# Side-chain choices in a minibinder against TmoT

The target was the response regulator protein TmoT from Planctomycetia, with this sequence: MPSDLLEIVVVEDDPSMRRAIERMLRVGGFRPIMFGSAEASIEAGVLLTADCLILDIQLPGMSGLDLFEYSLPDGDSPPTIFITSFDNSAFRDRAGRLGASSYHQKPFLGRVLLDAVKQALQAPGENCRLGE

The starting design was a 93-residue minibinder: HLSKEERRERMRELRKPFDKTLVEALRFHIAFVEDPNPDFEAFKEKAKELMEQTEKAARQQTEMPPRAREKLRRAILEFLQELLEMIKAREAQ

Backbone model:
Amino acid sequence: MPSDLLEIVVVEDDPSMRRAIERMLRVGGFRPIMFGSAEASIEAGVLLTADCLILDIQLPGMSGLDLFEYSLPDGDSPPTIFITSFDNSAFRDRAGRLGASSYHQKPFLGRVLLDAVKQALQAPGENCRLGE
Amino acid sequence: HLSKEERRERMRELRKPFDKTLVEALRFHIAFVEDPNPDFEAFKEKAKELMEQTEKAARQQTEMPPRAREKLRRAILEFLQELLEMIKAREAQ
């Protein structure tokens, strides 16, 4: 059944970037589940059940960091990748304290995103390396 | 005993009143930001109403571990307090 594909939940408010991320993930063999807002993702209730999360830090209303902290209890959360329009040491530090798998500044190549997702989902036996 | 998946599903059910309130608050924030001539008293009153709704949800939730309940309550109240301060600041312009 198609439910064997790993589900990657993405919250990204920019329609062009959202479409690009969706295409990157489908090419990589994942099932993307896309949201254009923090509130839509909360209302759908799927953040807890995703195999991996990709959260834009710059969202209207609340940051992706706030969304993660609110929605995911007790450190028992899916592996999570943060993406951002600009690198900020406070954002990077907070993402680390929240246990993010990785943190990436937009724009990024599709291979960078796919390698990050594979790293987040799997043990360190893969020949993928996190960007610096 | 509950499996990891069952605990996650139970928590999703228990937190629904908090999630509903935060969704309302986020949509309310957008409505305020996009309104070129807001009724400041109406927006301040709505923010306070959502704060009360949050407190009611916290008082009525008896099955959630107290620390989890307080985390949700505080996150929503902090967001709403920031909204209220934003409303007051724009009103003072």

The target site combined hydrophobic side chains (Ile42, Met62, Tyr70), loop glycines (Gly45, Gly61) and acidic residues (Glu39, Glu43, Asp66, Glu69, Asp74, Asp76). The binder met it with helices 1 and 3.

Each design below carried one binder mutation and was compared with the incumbent, the best design up to that point. However plausible, the structures and binding effects were all computed, not measured.

## 1. Phenylalanine 18 to leucine

The design changing phenylalanine 18 to leucine was predicted to bind far worse, and gave no reliable pose. In helix 1, the backbone of Phe18 had hydrogen-bonded to target Tyr70. Leucine has the same backbone, so that contact did not explain the loss; perhaps the ring supported the binder's own packing.

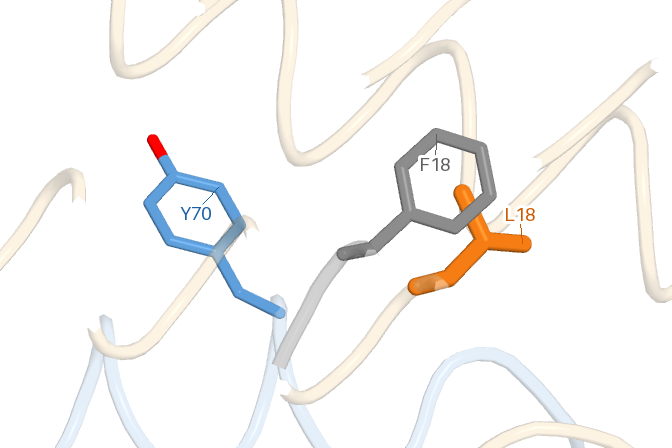
Phenylalanine 18 to leucine, with the old side chain gray, the new one orange and target Tyr70 blue. The close-ups each come from a single predicted structure, whose polar contacts are dashed; the text follows the consensus of the predictions, so the two can differ.

## 2. Lysine 71 to alanine

Modelling placed lysine 71 to alanine about level with the incumbent, which stayed. In helix 3, Lys71 had lain against target Glu69 and hydrogen-bonded to its backbone, whereas alanine met target Pro73. Elsewhere, some polar contacts gave way to packing, including binder Met11 against target Leu48. The lysine therefore seemed dispensable.

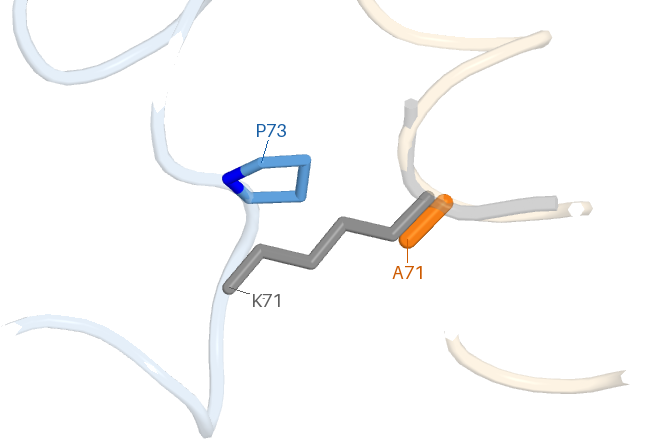
Lysine 71 to alanine beside target Pro73, with the old binder laid onto the new pose.

## 3. Valine 23 to asparagine

When valine 23 to asparagine was introduced, predicted binding declined sharply, leaving no dependable model of the complex. Val23, in helix 1, had nestled against target Glu39, Ile42 and Glu43. Asparagine is similar in size but polar, and burying its amide against the isoleucine probably cost hydrogen bonds to water.

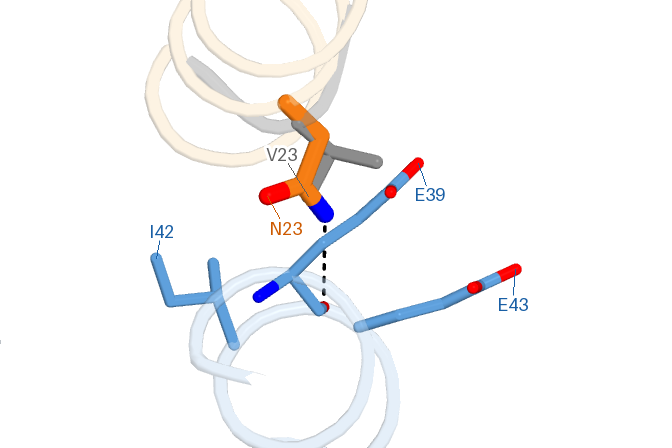
Valine 23 to asparagine, with target Glu39, Ile42 and Glu43.

## 4. Lysine 71 to glycine

With lysine 71 to glycine, the modelled association seemed to deteriorate. Glycine lost the contacts with target Glu69 and only grazed target Pro73. The changes elsewhere matched those with alanine, suggesting that the missing methyl group mattered, either for packing or because glycine destabilizes helices.

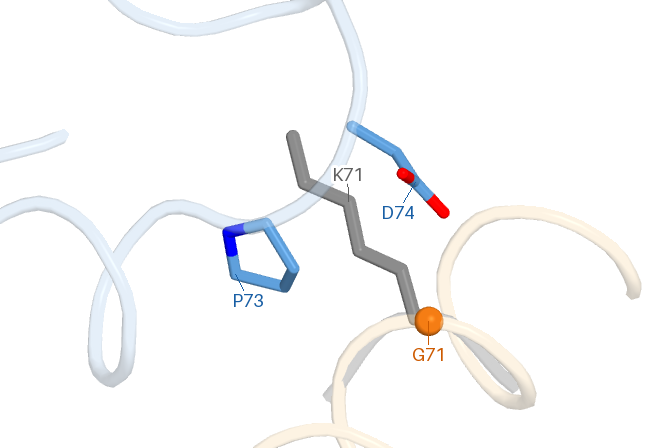
Lysine 71 to glycine near target Pro73 and Asp74, with the old binder laid onto the new pose.

## 5. Phenylalanine 28 to leucine

Predicted binding after phenylalanine 28 to leucine was stronger, and this design became the incumbent. Neither residue at this helix 1 position kept in contact with the target, and binder Arg27 stopped resting against target Glu39. The contacts did not explain the gain, which may have arisen within the binder's fold.

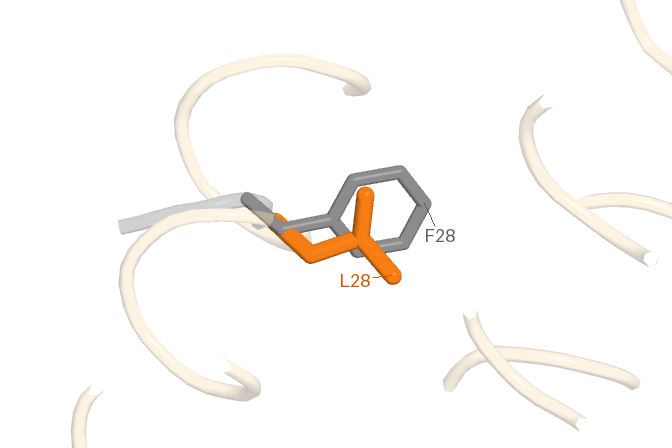
Phenylalanine 28 to leucine, with no target residue close enough to be drawn.

## 6. Arginine 12 to phenylalanine

The arginine 12 to phenylalanine design was expected to bind about as well as the incumbent and was not kept. Both residues lay against target Gly45 from helix 1, so that contact apparently needed no charge. Binder Arg8 exchanged a hydrogen bond to the target Asp76 backbone for contact with target Leu48, while binder Leu22 lost target Met62.

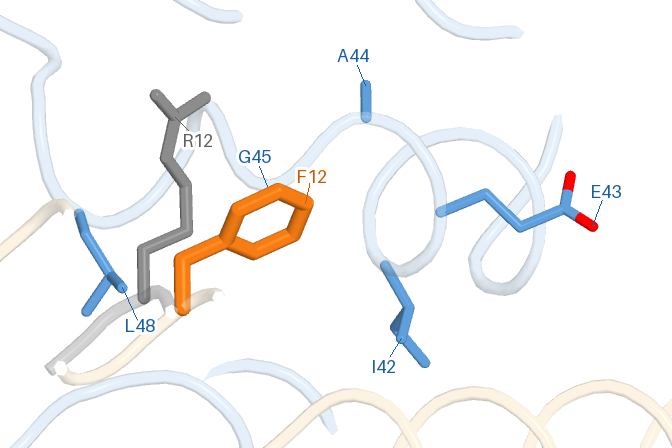
Arginine 12 to phenylalanine, with target Gly45 and Leu48 among the residues drawn.

## 7. Lysine 4 to arginine

The prediction put lysine 4 to arginine roughly level with the incumbent, so lysine stayed. Early in helix 1, Lys4 had only brushed target Asp76, whereas arginine formed a salt bridge with it. The bridge may have added little because binder Arg8 already paired with that aspartate.

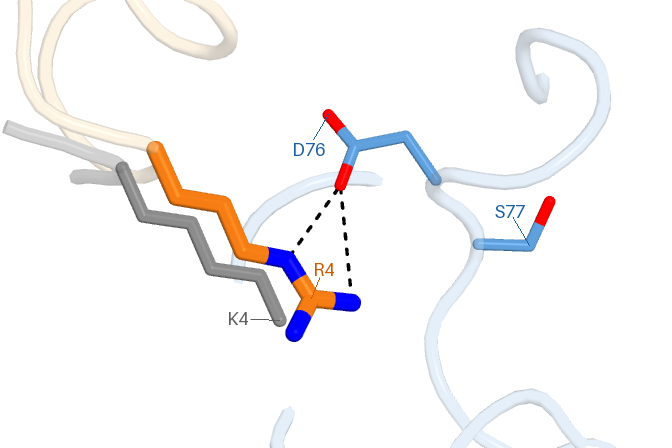
Lysine 4 to arginine beside target Asp76 and Ser77.

## 8. Arginine 15 to histidine

When arginine 15 to histidine was introduced, computed binding declined. From helix 1, Arg15 had hydrogen-bonded to the backbone of target Tyr70 and Ser71 and leaned on the serine. Histidine scarcely reached the tyrosine, probably being too short, and binder Lys71 lost a salt bridge with target Asp74.

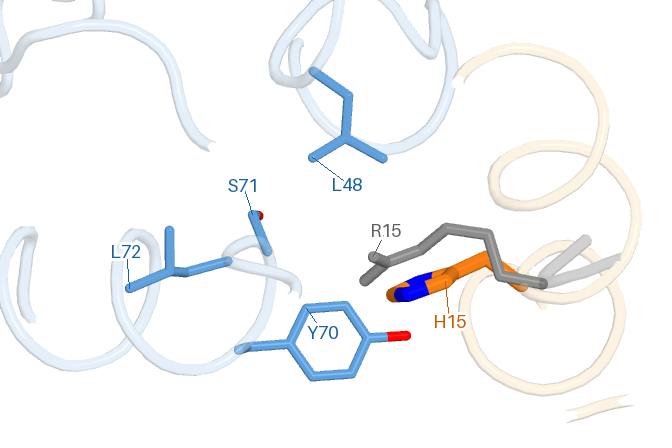
Arginine 15 to histidine, with target Leu48, Tyr70, Ser71 and Leu72.

## 9. Arginine 15 to valine

With arginine 15 to valine, the predicted association deteriorated greatly. Valine lost the arginine's hydrogen bonds and merely skimmed target Leu48 and Pro73. Despite new packing elsewhere, the backbones of binder Phe18 and Asp19 released target Tyr70, and binder Arg8 lost its salt bridge. Both mutations here suggested that a long hydrogen-bond donor helped seat the helix.

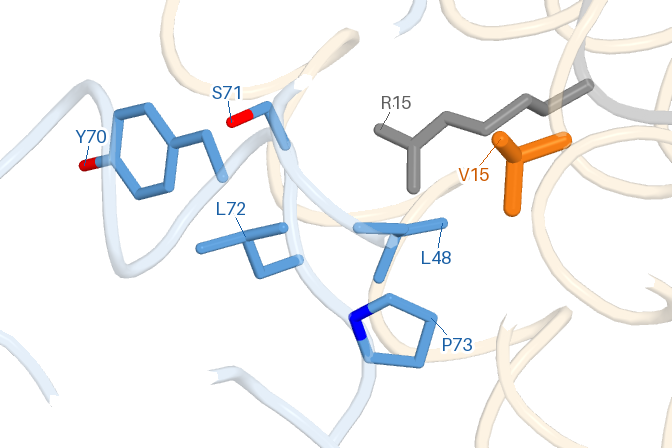
Arginine 15 to valine, with target Leu48 and Tyr70 through Pro73.

## 10. Leucine 26 to tryptophan

Binding after leucine 26 to tryptophan was predicted to be far weaker, with no trustworthy pose. Leu26, in helix 1, had fitted against target Glu39, Gly61 and Met62. Packing against glycine brings a side chain close to the backbone, which may have left too little room for an indole.

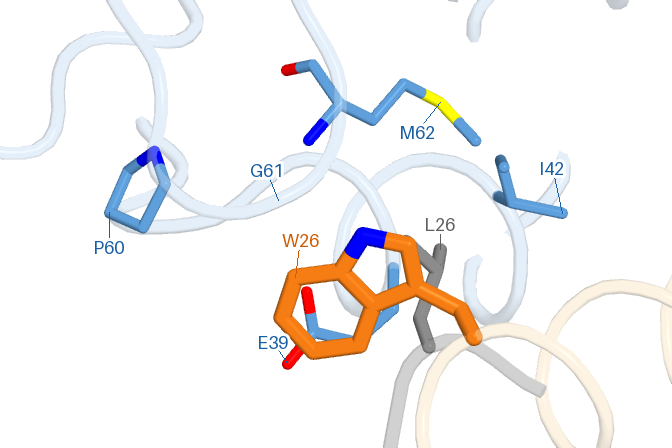
Leucine 26 to tryptophan near target Glu39, Gly61 and Met62.

## 11. Leucine 26 to lysine

The leucine 26 to lysine design was predicted to bind far worse and could not be placed with confidence. Although target Glu39 offered an opposite charge, leucine had also covered target Gly61 and Met62. Burying a charge there probably cost more than an ion pair could repay.

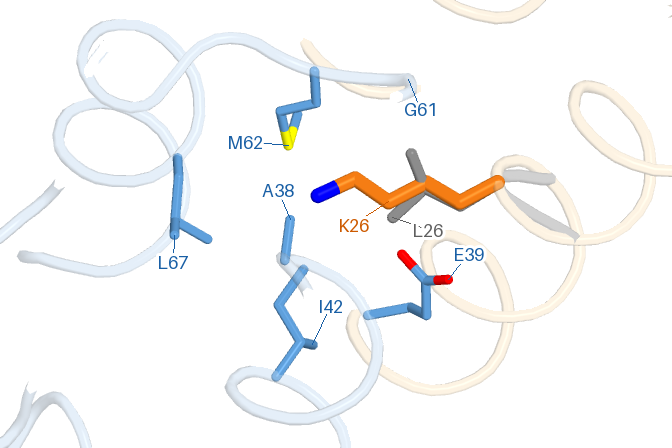
Leucine 26 to lysine, laid onto the earlier design's pose near target Glu39, Gly61 and Met62.

## 12. Arginine 27 to glutamate

Modelling placed arginine 27 to glutamate far below the incumbent, without a convincing bound arrangement. Arg27, in helix 1, had formed a salt bridge with target Glu43. Reversing its charge presumably turned attraction into repulsion, with target Glu39 also close by.

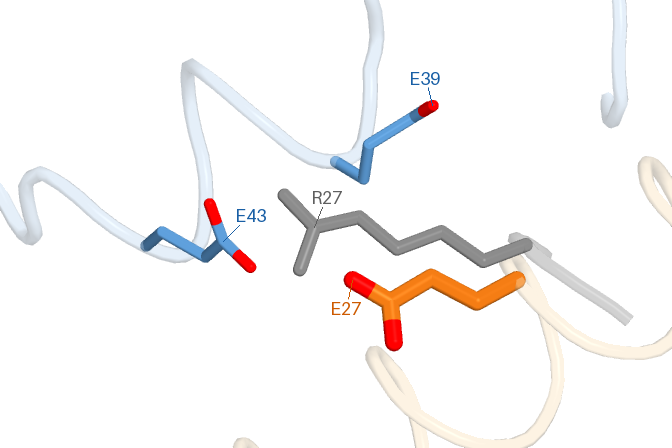
Arginine 27 to glutamate, with target Glu39 and Glu43.

## 13. Lysine 71 to tyrosine

When lysine 71 to tyrosine was introduced, predicted binding fell steeply. Tyrosine kept the hydrogen bond to the target Glu69 backbone and lay against target Glu69 and Pro73, but lost the salt bridge with target Asp74. Since uncharged alanine had been tolerated in the starting design, the ring's bulk seemed a likelier cause than charge alone, though the contacts did not settle this.

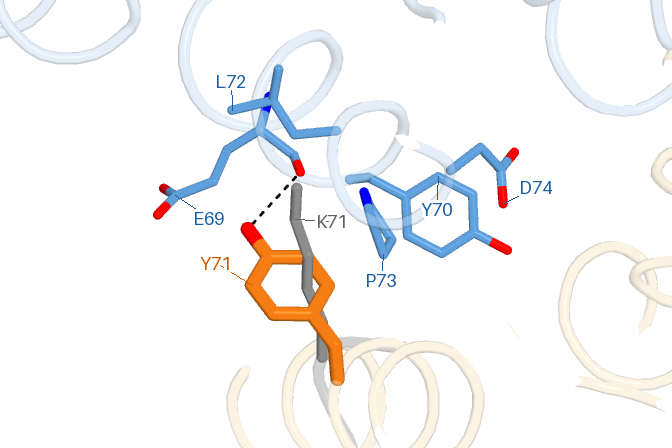
Lysine 71 to tyrosine near target Glu69, Pro73 and Asp74.

## 14. Leucine 26 to arginine

With leucine 26 to arginine, the modelled association deteriorated severely, and no reliable pose emerged. Like lysine, arginine brought length and charge to where leucine had met target Glu39, Gly61 and Met62. The patch apparently preferred a nonpolar partner despite its glutamate.

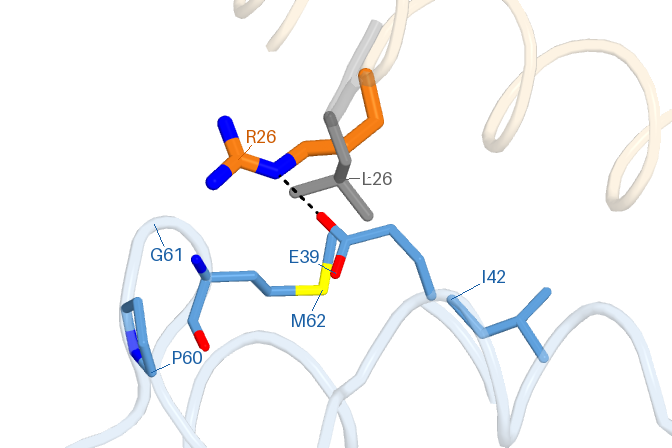
Leucine 26 to arginine near target Glu39, Gly61 and Met62.

## 15. Alanine 75 to methionine

Predicted binding after alanine 75 to methionine was far stronger, and this design, which retained Leu28, became the incumbent. In helix 3, Ala75 had reached only target Tyr70. Methionine kept that contact and extended to target Asp66 and Glu69. Its flexible, nonpolar chain probably filled space along the target helix, where even acidic residues offer carbon atoms for packing. Binder Arg8 lost its hydrogen bond to the target Asp76 backbone.

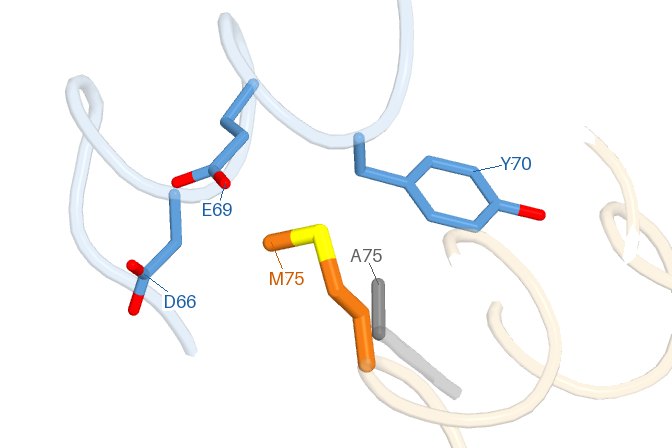
Alanine 75 to methionine, with target Asp66, Glu69 and Tyr70.

## 16. Leucine 26 to phenylalanine

The leucine 26 to phenylalanine design was expected to bind worse. In this incumbent, Leu26 touched target Glu39 and Gly61, and the ring added target Ala38 and Met62. However, binder Val23 lost target Glu39 and binder His29 lost target Gly61, suggesting that the ring made room at its neighbors' expense.

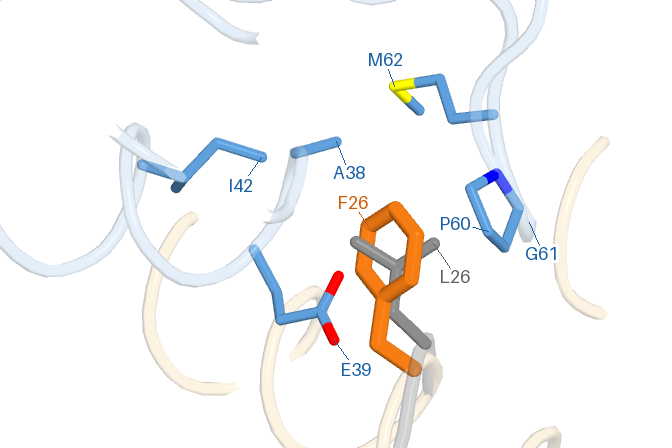
Leucine 26 to phenylalanine near target Ala38, Glu39, Gly61 and Met62.

## 17. Arginine 27 to glutamine

The prediction put arginine 27 to glutamine far below the incumbent. The salt bridge with target Glu43 disappeared, and glutamine found no lasting contact. Because a neutral replacement also fared badly, the attraction itself seemed important, beyond merely avoiding repulsion.

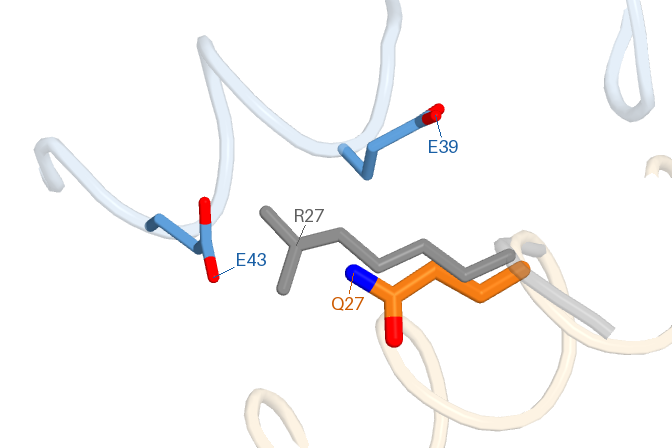
Arginine 27 to glutamine, with target Glu39 and Glu43.

## 18. Leucine 26 to tyrosine

When leucine 26 to tyrosine was introduced, computed binding declined sharply. Tyrosine kept leucine's contacts, added target Ala38 and Met62, and hydrogen-bonded to the methionine's backbone. These additions did not explain the decline; crowding or the cost of burying a hydroxyl may have outweighed them.

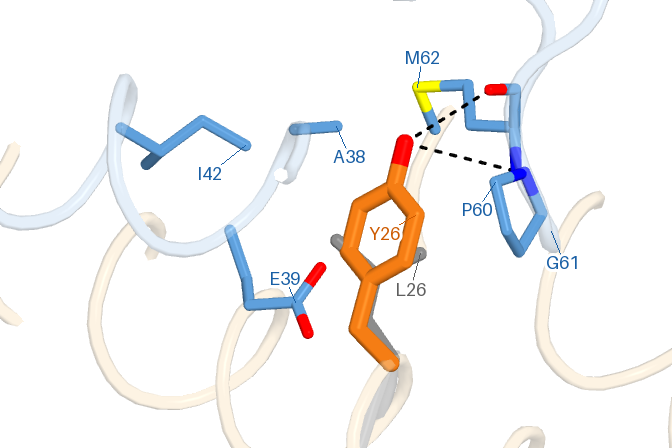
Leucine 26 to tyrosine near target Ala38, Glu39, Gly61 and Met62.

## 19. Phenylalanine 79 to leucine

With phenylalanine 79 to leucine, the predicted association seemed to hold, and the incumbent stayed. In helix 3, Phe79 had rested on target Gly61, whereas leucine only grazed target Gly61 and Met62. A new contact between binder Ile30 and target Pro60 may have compensated.

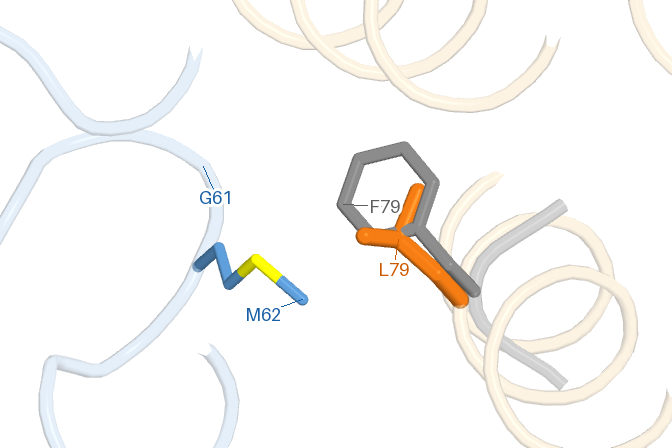
Phenylalanine 79 to leucine beside target Gly61 and Met62.

## The final design and what the predictions favored

The best overall was design 15, carrying phenylalanine 28 to leucine and alanine 75 to methionine. It was predicted to bind far better than the start, with a confidently modelled interface.

Its sequence was: HLSKEERRERMRELRKPFDKTLVEALRLHIAFVEDPNPDFEAFKEKAKELMEQTEKAARQQTEMPPRAREKLRRMILEFLQELLEMIKAREAQ

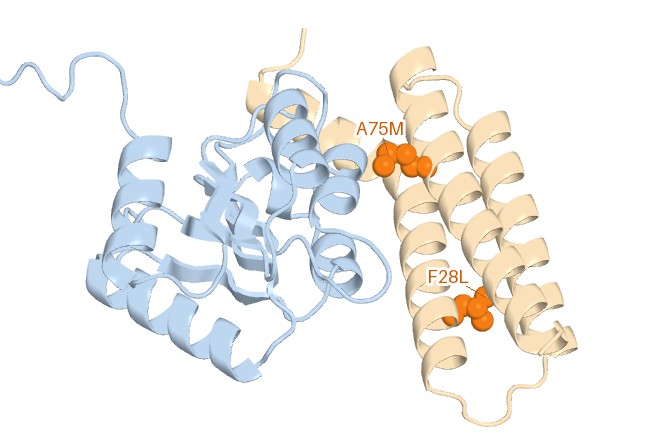
The final complex, with the target pale blue, the binder pale orange and binder side chains Leu28 and Met75 as orange spheres.

On binder helix 1, the predictions favored compact hydrophobic side chains flanked by arginines. Val23 and Leu26 covered the target surface around Ile42 and Gly61, while binder Arg15 bonded to the target backbone at Tyr70 and Ser71, and binder Arg27 paired with target Glu43. Away from direct contact, leucine was preferred at 28.

On binder helix 3, they favored methionine over alanine at 75, against target Asp66, Glu69 and Tyr70. Binder Asp19, Leu22, Leu72 and Ile76 also engaged that tyrosine but were never varied. Binder positions 4, 12 and 79 each tolerated the one mutation tried, and 71 accepted alanine.

The changes to avoid in the binder, by these predictions, were leucine in place of Phe18, a polar amide at 23, aromatic or positively charged residues at 26, shorter replacements for Arg15, loss of the positive charge at 27, and glycine or tyrosine at 71.